# Side-chain recognition in a minibinder against RecX

The starting design was a 92-residue minibinder that laid its second and fourth helices against a mostly helical surface of the regulatory protein RecX from Tissierellia. All structures and effects on binding described here were computed rather than measured.

Target sequence: MKYTCTECCLMFLKNTRTEAETIKYLKDNDYSESEIDEAIKYAKEVGYINDIDYINAYVSDHLLINKWGPQKIIFKLKEKGISGEAVNFALMDNEEIIKRNLYAQVEKKAKGLNLEDFKTKQKVINHLVSRGYDYSSAKNALEDYIDDNR

Starting design: SRAYPELKAAVLDYLRNSPNPAHDIFRAVKERVSELSNEEFAELMQFIAEEMARYGVSPEIAAIALRILSRKMRKVNRERRAAARLPPLPPR

The predicted pose of the binder on its target:
Amino acid sequence: MKYTCTECCLMFLKNTRTEAETIKYLKDNDYSESEIDEAIKYAKEVGYINDIDYINAYVSDHLLINKWGPQKIIFKLKEKGISGEAVNFALMDNEEIIKRNLYAQVEKKAKGLNLEDFKTKQKVINHLVSRGYDYSSAKNALEDYIDDNR
Amino acid sequence: SRAYPELKAAVLDYLRNSPNPAHDIFRAVKERVSELSNEEFAELMQFIAEEMARYGVSPEIAAIALRILSRKMRKVNRERRAAARLPPLPPR
Repeated sequence: MKYTCTECCLMFLKNTRTEAETIKYLKDNDYSESEIDEAIKYAKEVGYINDIDYINAYVSDHLLINKWGPQKIIFKLKEKGISGEAVNFALMDNEEIIKRNLYAQVEKKAKGLNLEDFKTKQKVINHLVSRGYDYSSAKNALEDYIDDNR
Repeated sequence: SRAYPELKAAVLDYLRNSPNPAHDIFRAVKERVSELSNEEFAELMQFIAEEMARYGVSPEIAAIALRILSRKMRKVNRERRAAARLPPLPPR
């Protein structure tokens, strides 16, 4: 038995999804644009799609679990069809946790290394960039660590 | 509270002088939201919405910032209710 677009939509949303993911899923199941628009409108009305809540949970979870820097979180949300100021405000809301995670990772990576050596400093910075921190933030955090451990 | 008039002054200063007033306003309010009463918060949100519009801040940007600040205030209110449920300290 075939499901209506709205029925298919609500079944897909039994797990938390973005609006963009849901539209893509319904398109992949060959529903028309007008059917999809109706289903999305309903899902937003009843609260099954809420990209603001998705963004806040995503940011919080990946700061807690994976300890990602902001650049990686931004990239991953963009893959889910989410970008713009809502992401920026969610990251600003978590600035203290982001900074705490950064400094903890600097300490862990830099401990016991000869930080007078330029190549060694660059390795630490590159590691932090790979974790999602911009170069300037990584460099400044390492310099703060060095100053605190003279 | 002293936060309310200070935040109103900061909002106007950022709108006049900051290259990114929505971000600076958001940061300033989020740091002091717990100092506001619900009435002060509601008045501040209305003030910010009106002044951002006057200074040409995008309505979409303003709405997103205010929605996230409102979520933070709901968290503050949950924490206030939890604190109020604690039994009073026994008499000396």

From binder helix 2, His23 and Phe26 lay against the target's Phe89 and Met92, and His23 hydrogen-bonded to target Glu85. The binder's Arg27 and Lys30 also rested on Met92, with Arg27 forming a salt bridge to target Glu95. From helix 4, Ile61, Ile64, Ala65 and Ile68 gathered around the same Phe89 ring. Along that helix, Arg67 met target Ile52, Arg71 met target Asn56, and Lys72 paired with target Asp93.

Each trial edited the binder and was compared with the parent, the best design up to that point.

1. Ile64 to Met. Predicted affinity fell sharply, and the starting design remained the parent. The isoleucine had rested against the target's Ala86 and Phe89, whereas the methionine variant could not be placed on the target with confidence. A longer, more flexible side chain may have been hard to accommodate here, although there were no reliable contacts to confirm this.

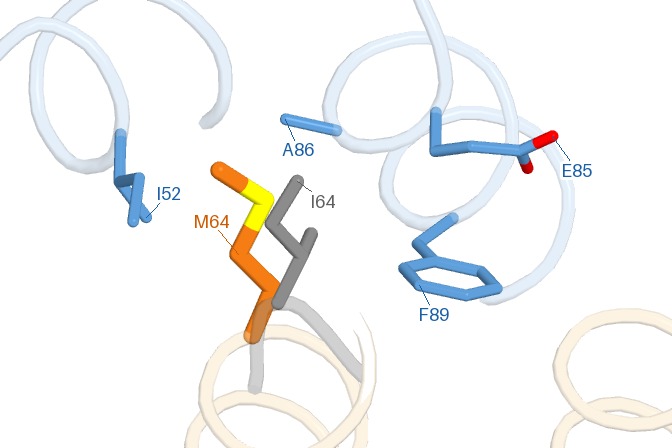
Ile64 to Met, with the old side chain in gray, the new one in orange, and target Ile52, Glu85, Ala86 and Phe89 in blue. Each close-up shows one of several predicted models, with close polar atoms joined by dashes; the description keeps to bonds found in a majority of the models.

2. Ile68 to Trp. Predicted affinity rose, and the edit was carried forward. Isoleucine had reached only the target's Phe89, while tryptophan kept that contact and extended to target Ile52, Asn56 and Ala90. The broad indole ring probably covered enough additional surface to outweigh the loss of contact between binder Ile61 and Phe89.

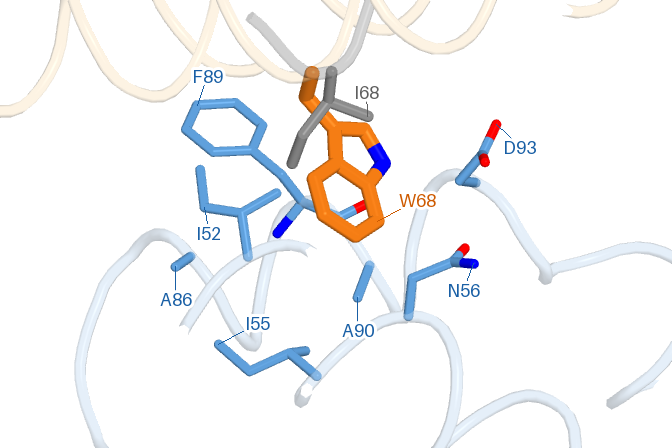
Ile68 to Trp, shown with target Ile52, Asn56, Phe89 and Ala90.

3. Ile64 to Gly. The edit was computed to be strongly unfavorable and was not kept. Isoleucine had lain across the target's Glu85, Ala86 and Phe89, but glycine only grazed Phe89. Binder Trp68 gained a hydrogen bond to target Asp93, which apparently did not make up for the packing lost from this parent.

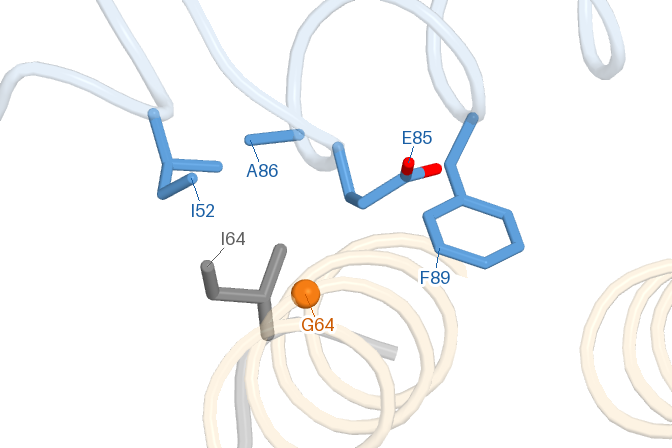
Ile64 to Gly, beside target Ile52, Glu85, Ala86 and Phe89.

4. Trp68 to Ile and Arg71 to Tyr. Predicted affinity was much lower, so the parent stood. The contacts at position 68 shrank back to the target's Phe89. In the parent, Arg71 had formed a salt bridge with target Asp53 and leaned on target Asn56, whereas tyrosine merely brushed Asn56. Either loss could have mattered, and this trial alone did not separate them.

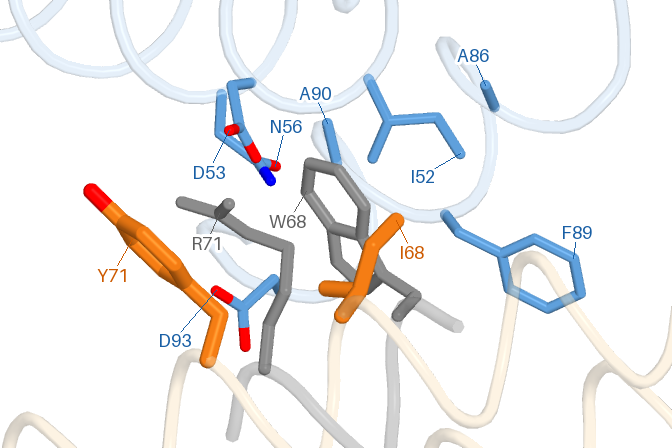
Trp68 to Ile and Arg71 to Tyr, with target Ile52, Asp53, Asn56, Phe89 and Ala90.

5. Arg71 to Tyr. Predicted affinity decreased, and the parent was retained. With Trp68 still present, tyrosine made contact with the target's Ile52 and Asn56 and hydrogen-bonded to the latter, but the salt bridge to target Asp53 was gone. The new contacts seemed to be worth less than the charge pair. The decline was milder than in trial 4, suggesting that exchanging tryptophan for isoleucine had added to the cost there.

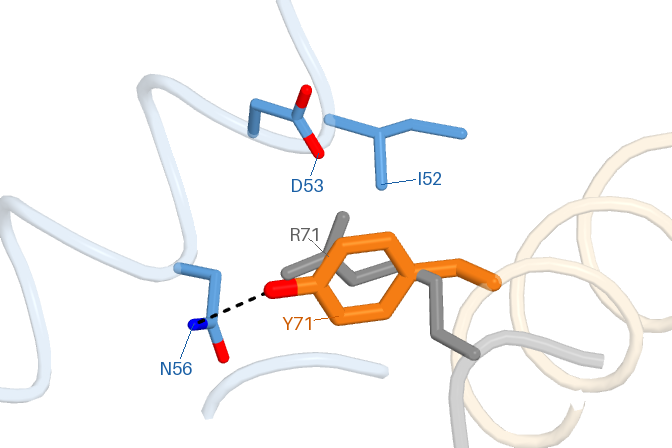
Arg71 to Tyr, near target Ile52, Asp53 and Asn56.

6. Glu31 to Gln. Predicted affinity was essentially unchanged, and the edit was not adopted. This helix 2 glutamate had sat near the target's Glu96, another negative charge. The neutral amide removed the potential repulsion but found no lasting contact, suggesting that the two acids had cost little at the rim of the interface.

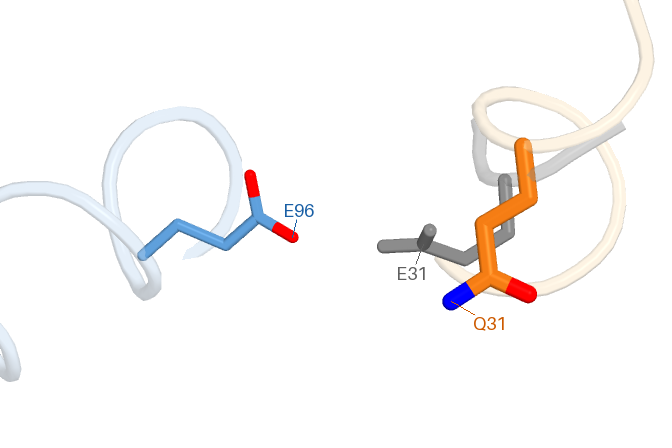
Glu31 to Gln, shown with target Glu96.

7. Ala22 to Gln and Ile61 to Leu. The pair was computed to be highly unfavorable and was dropped. Position 22 only skimmed the target's Phe89 with either side chain, and leucine met target Glu85 as isoleucine had. The contacts did not explain the result, and neither edit could be singled out.

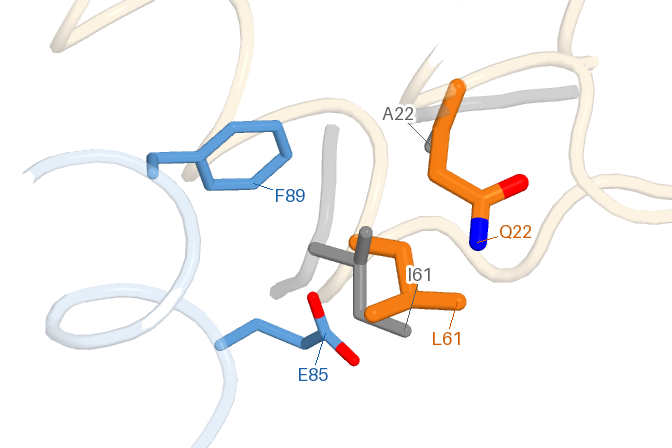
Ala22 to Gln and Ile61 to Leu, with target Glu85 and Phe89.

8. Arg71 to Gln. Predicted affinity fell steeply, and arginine stayed. Glutamine replaced the salt bridge to the target's Asp53 with a hydrogen bond and gave up the contact with target Asn56. It thus offered neither arginine's charge nor the packing of tyrosine in trial 5, which may explain its heavier penalty against the same parent.

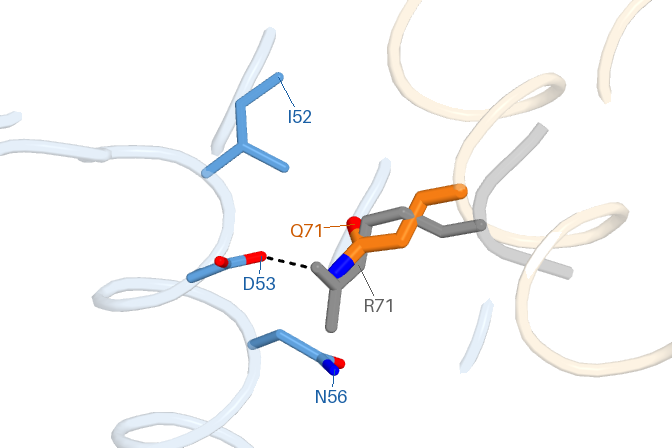
Arg71 to Gln, beside target Ile52, Asp53 and Asn56.

9. His23 to Met and Trp68 to Arg. Predicted affinity was far lower, and neither edit was kept. His23 had hydrogen-bonded to the target's Glu85, and both original rings had lain against target Phe89. No reliable bound arrangement emerged for the variant. Losing the hydrogen bond or bringing a charge onto a largely nonpolar patch could have been responsible, but the two edits could not be disentangled.

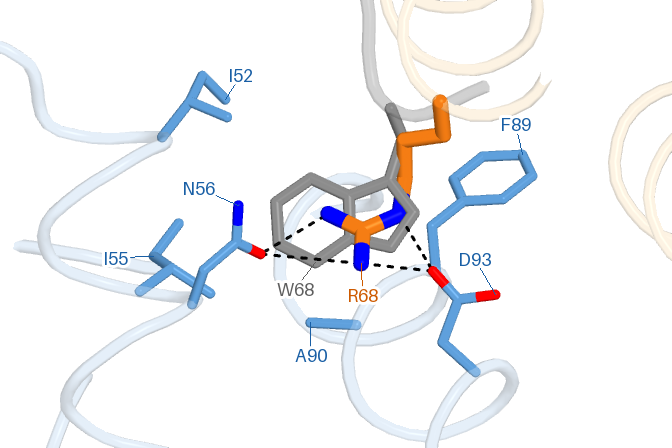
Trp68 to Arg, shown with target Ile52, Asn56, Phe89 and Ala90.

10. Ile61 to Ala. The edit was computed to be unfavorable, leaving the parent in place. Alanine still touched the target's Glu85, as isoleucine had, so the contacts gave no clear reason. A methyl group may simply have buried less surface than the larger, branched side chain.

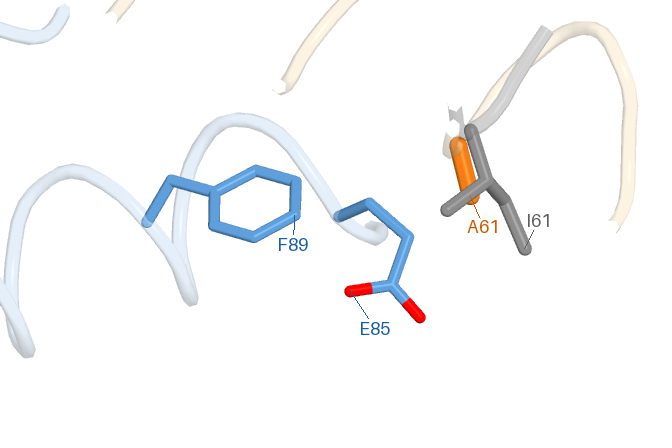
Ile61 to Ala, near target Glu85 and Phe89.

11. Trp68 to Val and Arg71 to Tyr. Predicted affinity increased, and both edits entered the parent. Of tryptophan's contacts, valine kept only the target's Phe89, while tyrosine lay against target Asp53 and Asn56. Binder Arg74 took over the salt bridge to Asp53, and binder Ile61 shifted from target Glu85 to Phe89. The variant differed from that of trial 4 only in having valine instead of isoleucine at position 68. The smaller residue may have let helix 4 settle so that Tyr71 could pack while Arg74 supplied the charge.

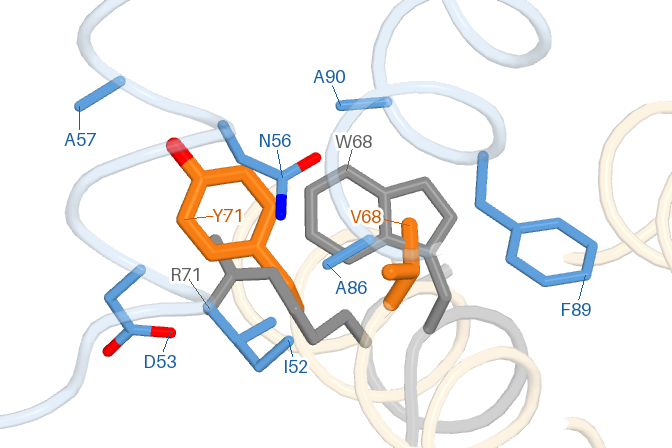
Trp68 to Val and Arg71 to Tyr, with target Ile52, Asp53, Asn56, Phe89 and Ala90.

12. His23 to Gln. Predicted affinity held about level, and histidine was retained. Glutamine stayed against the target's Met92 but lost the hydrogen bond to target Glu85 and the contact with target Phe89. Meanwhile, binder Val68 reached target Ile52. Either the lost interactions contributed little or the new one offset them.

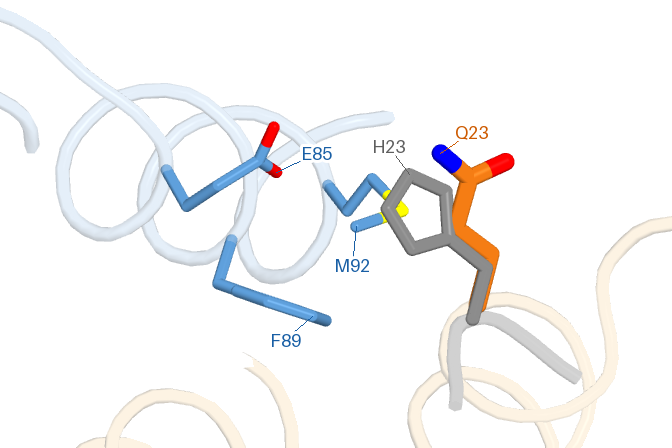
His23 to Gln, beside target Glu85, Phe89 and Met92.

13. His23 to Lys and Phe26 to Tyr. Predicted affinity decreased greatly, and the parent stood. Both original residues had covered the target's Phe89 and Met92, with Phe26 also reaching target Asp93. The variant's position on the target was too uncertain to assign contacts. A charge and a hydroxyl group can each be costly to bury against nonpolar side chains, but neither edit was tried alone.

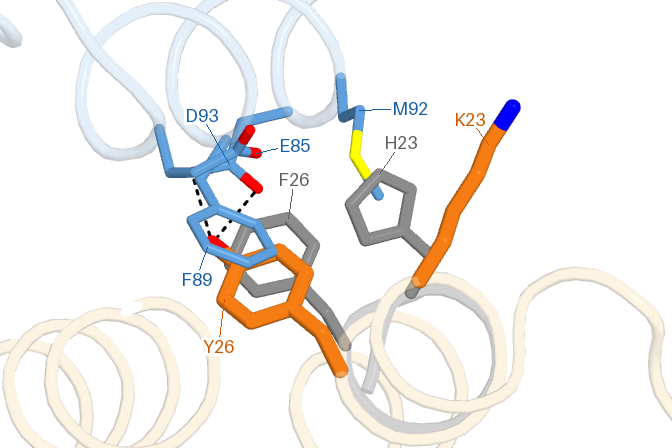
His23 to Lys and Phe26 to Tyr, with target Glu85, Phe89, Met92 and Asp93.

14. Arg67 to Trp. This edit was computed to be strongly unfavorable and was discarded. Arginine had rested on the target's Ile52. Tryptophan kept that contact, spread onto target Asn50 and Asp53, and hydrogen-bonded to Asp53, so the contacts alone did not account for the decline. Removing a positive charge near an acidic residue, or crowding it with a rigid ring, may have cost more than the added surface returned.

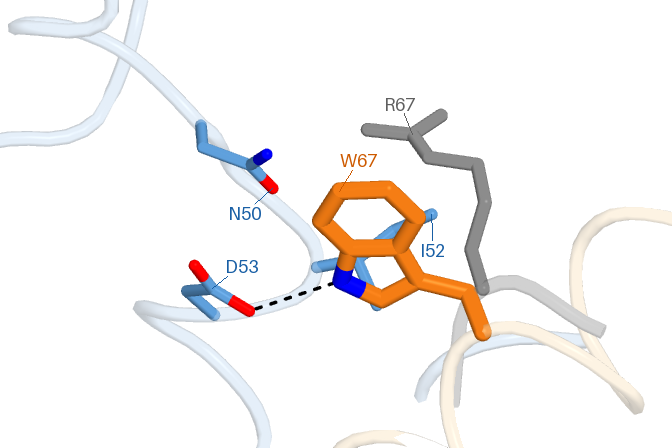
Arg67 to Trp, shown with target Asn50, Ile52 and Asp53.

15. Arg74 to Tyr. Predicted affinity fell by a wide margin, and arginine was kept. Tyrosine lost the salt bridge to the target's Asp53 and made no persistent contact of its own, while binder Tyr71 also came away from Asp53. Binder Arg67 paired with that aspartate instead, and binder Ile64 and Val68 reached target Ile52 and Asn56, respectively. These adjustments were apparently a poor substitute for Arg74 and Tyr71 acting together.

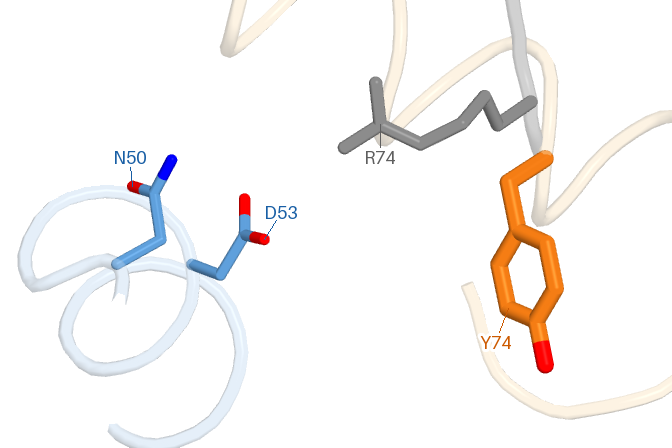
Arg74 to Tyr, near target Asn50 and Asp53.

16. Ile64 to Gly. Predicted affinity rose sharply, and the edit was carried forward. Glycine made only glancing contact with the target's Glu85, Ala86 and Phe89, where isoleucine had packed, but binder Ile61 now reached Glu85 and binder Val68 reached Ala86. On helix 2, Lys30 left target Met92 and formed a salt bridge with target Asp93. The same edit had been computed to be strongly unfavorable in trial 3, when the parent carried Trp68 and Arg71. With Val68 and Tyr71, removing the side chain may have allowed a closer fit that the earlier pair prevented.

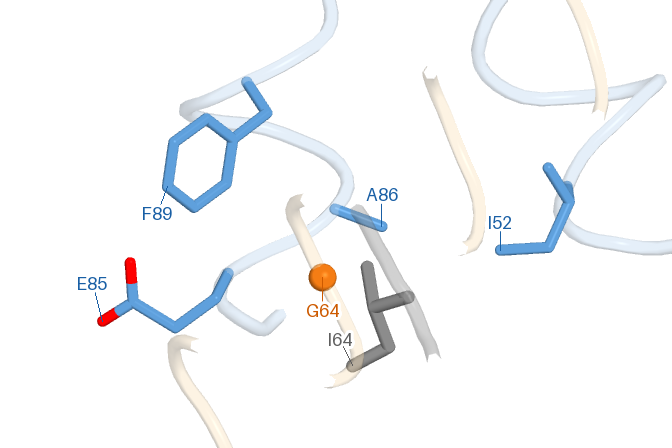
Ile64 to Gly, shown with target Ile52, Glu85, Ala86 and Phe89.

The best design overall came from trial 16 and combined Ile64 to Gly, Ile68 to Val and Arg71 to Tyr. Its predicted affinity was much higher than that of the starting design, and its interface was modelled with confidence.

Final design: SRAYPELKAAVLDYLRNSPNPAHDIFRAVKERVSELSNEEFAELMQFIAEEMARYGVSPEIAAGALRVLSYKMRKVNRERRAAARLPPLPPR

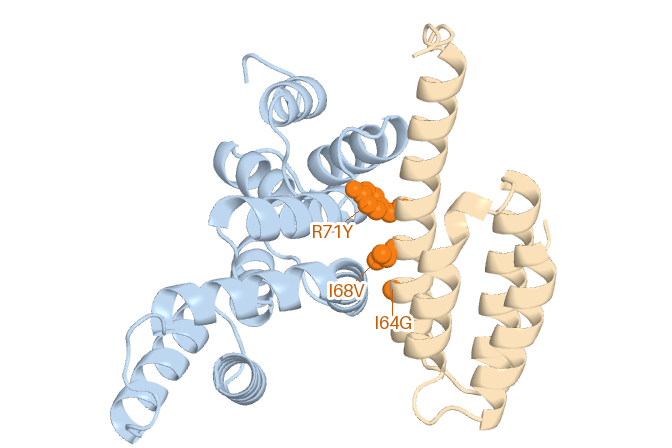
The whole final complex, with the target in pale blue, the binder in pale orange, and the side chains that differ from the start as orange spheres.

Against this target, the predictions favored a largely nonpolar center flanked by positive charges. The binder's His23 and Phe26 covered target Phe89 and Met92 from one side, while its Ile61, Ala65 and Val68 closed around Phe89 from the other. Position 61 fared better with isoleucine than alanine, and position 23 tolerated glutamine. Around this center, binder Arg27 paired with target Glu95, binder Lys30 and Lys72 with target Asp93, and binder Arg74 with target Asp53. Only the pairing with Asp53 was probed directly, and the predictions favored supplying it from an arginine at position 71 or 74 while keeping binder Arg67 against target Ile52.

On helix 4, the favored set was glycine at 64, a small branched side chain at 68 and tyrosine at 71. These are best treated as a unit, since both the glycine and the tyrosine lowered predicted affinity alongside Trp68. In the parents where they were tried, the predictions argued against methionine at 64, tryptophan at 67, glutamine at 71 and tyrosine at 74, as well as the paired edits that brought charged or more polar groups toward the target's Phe89. They favored side chains that fitted together across the surface over those that individually touched the most of it.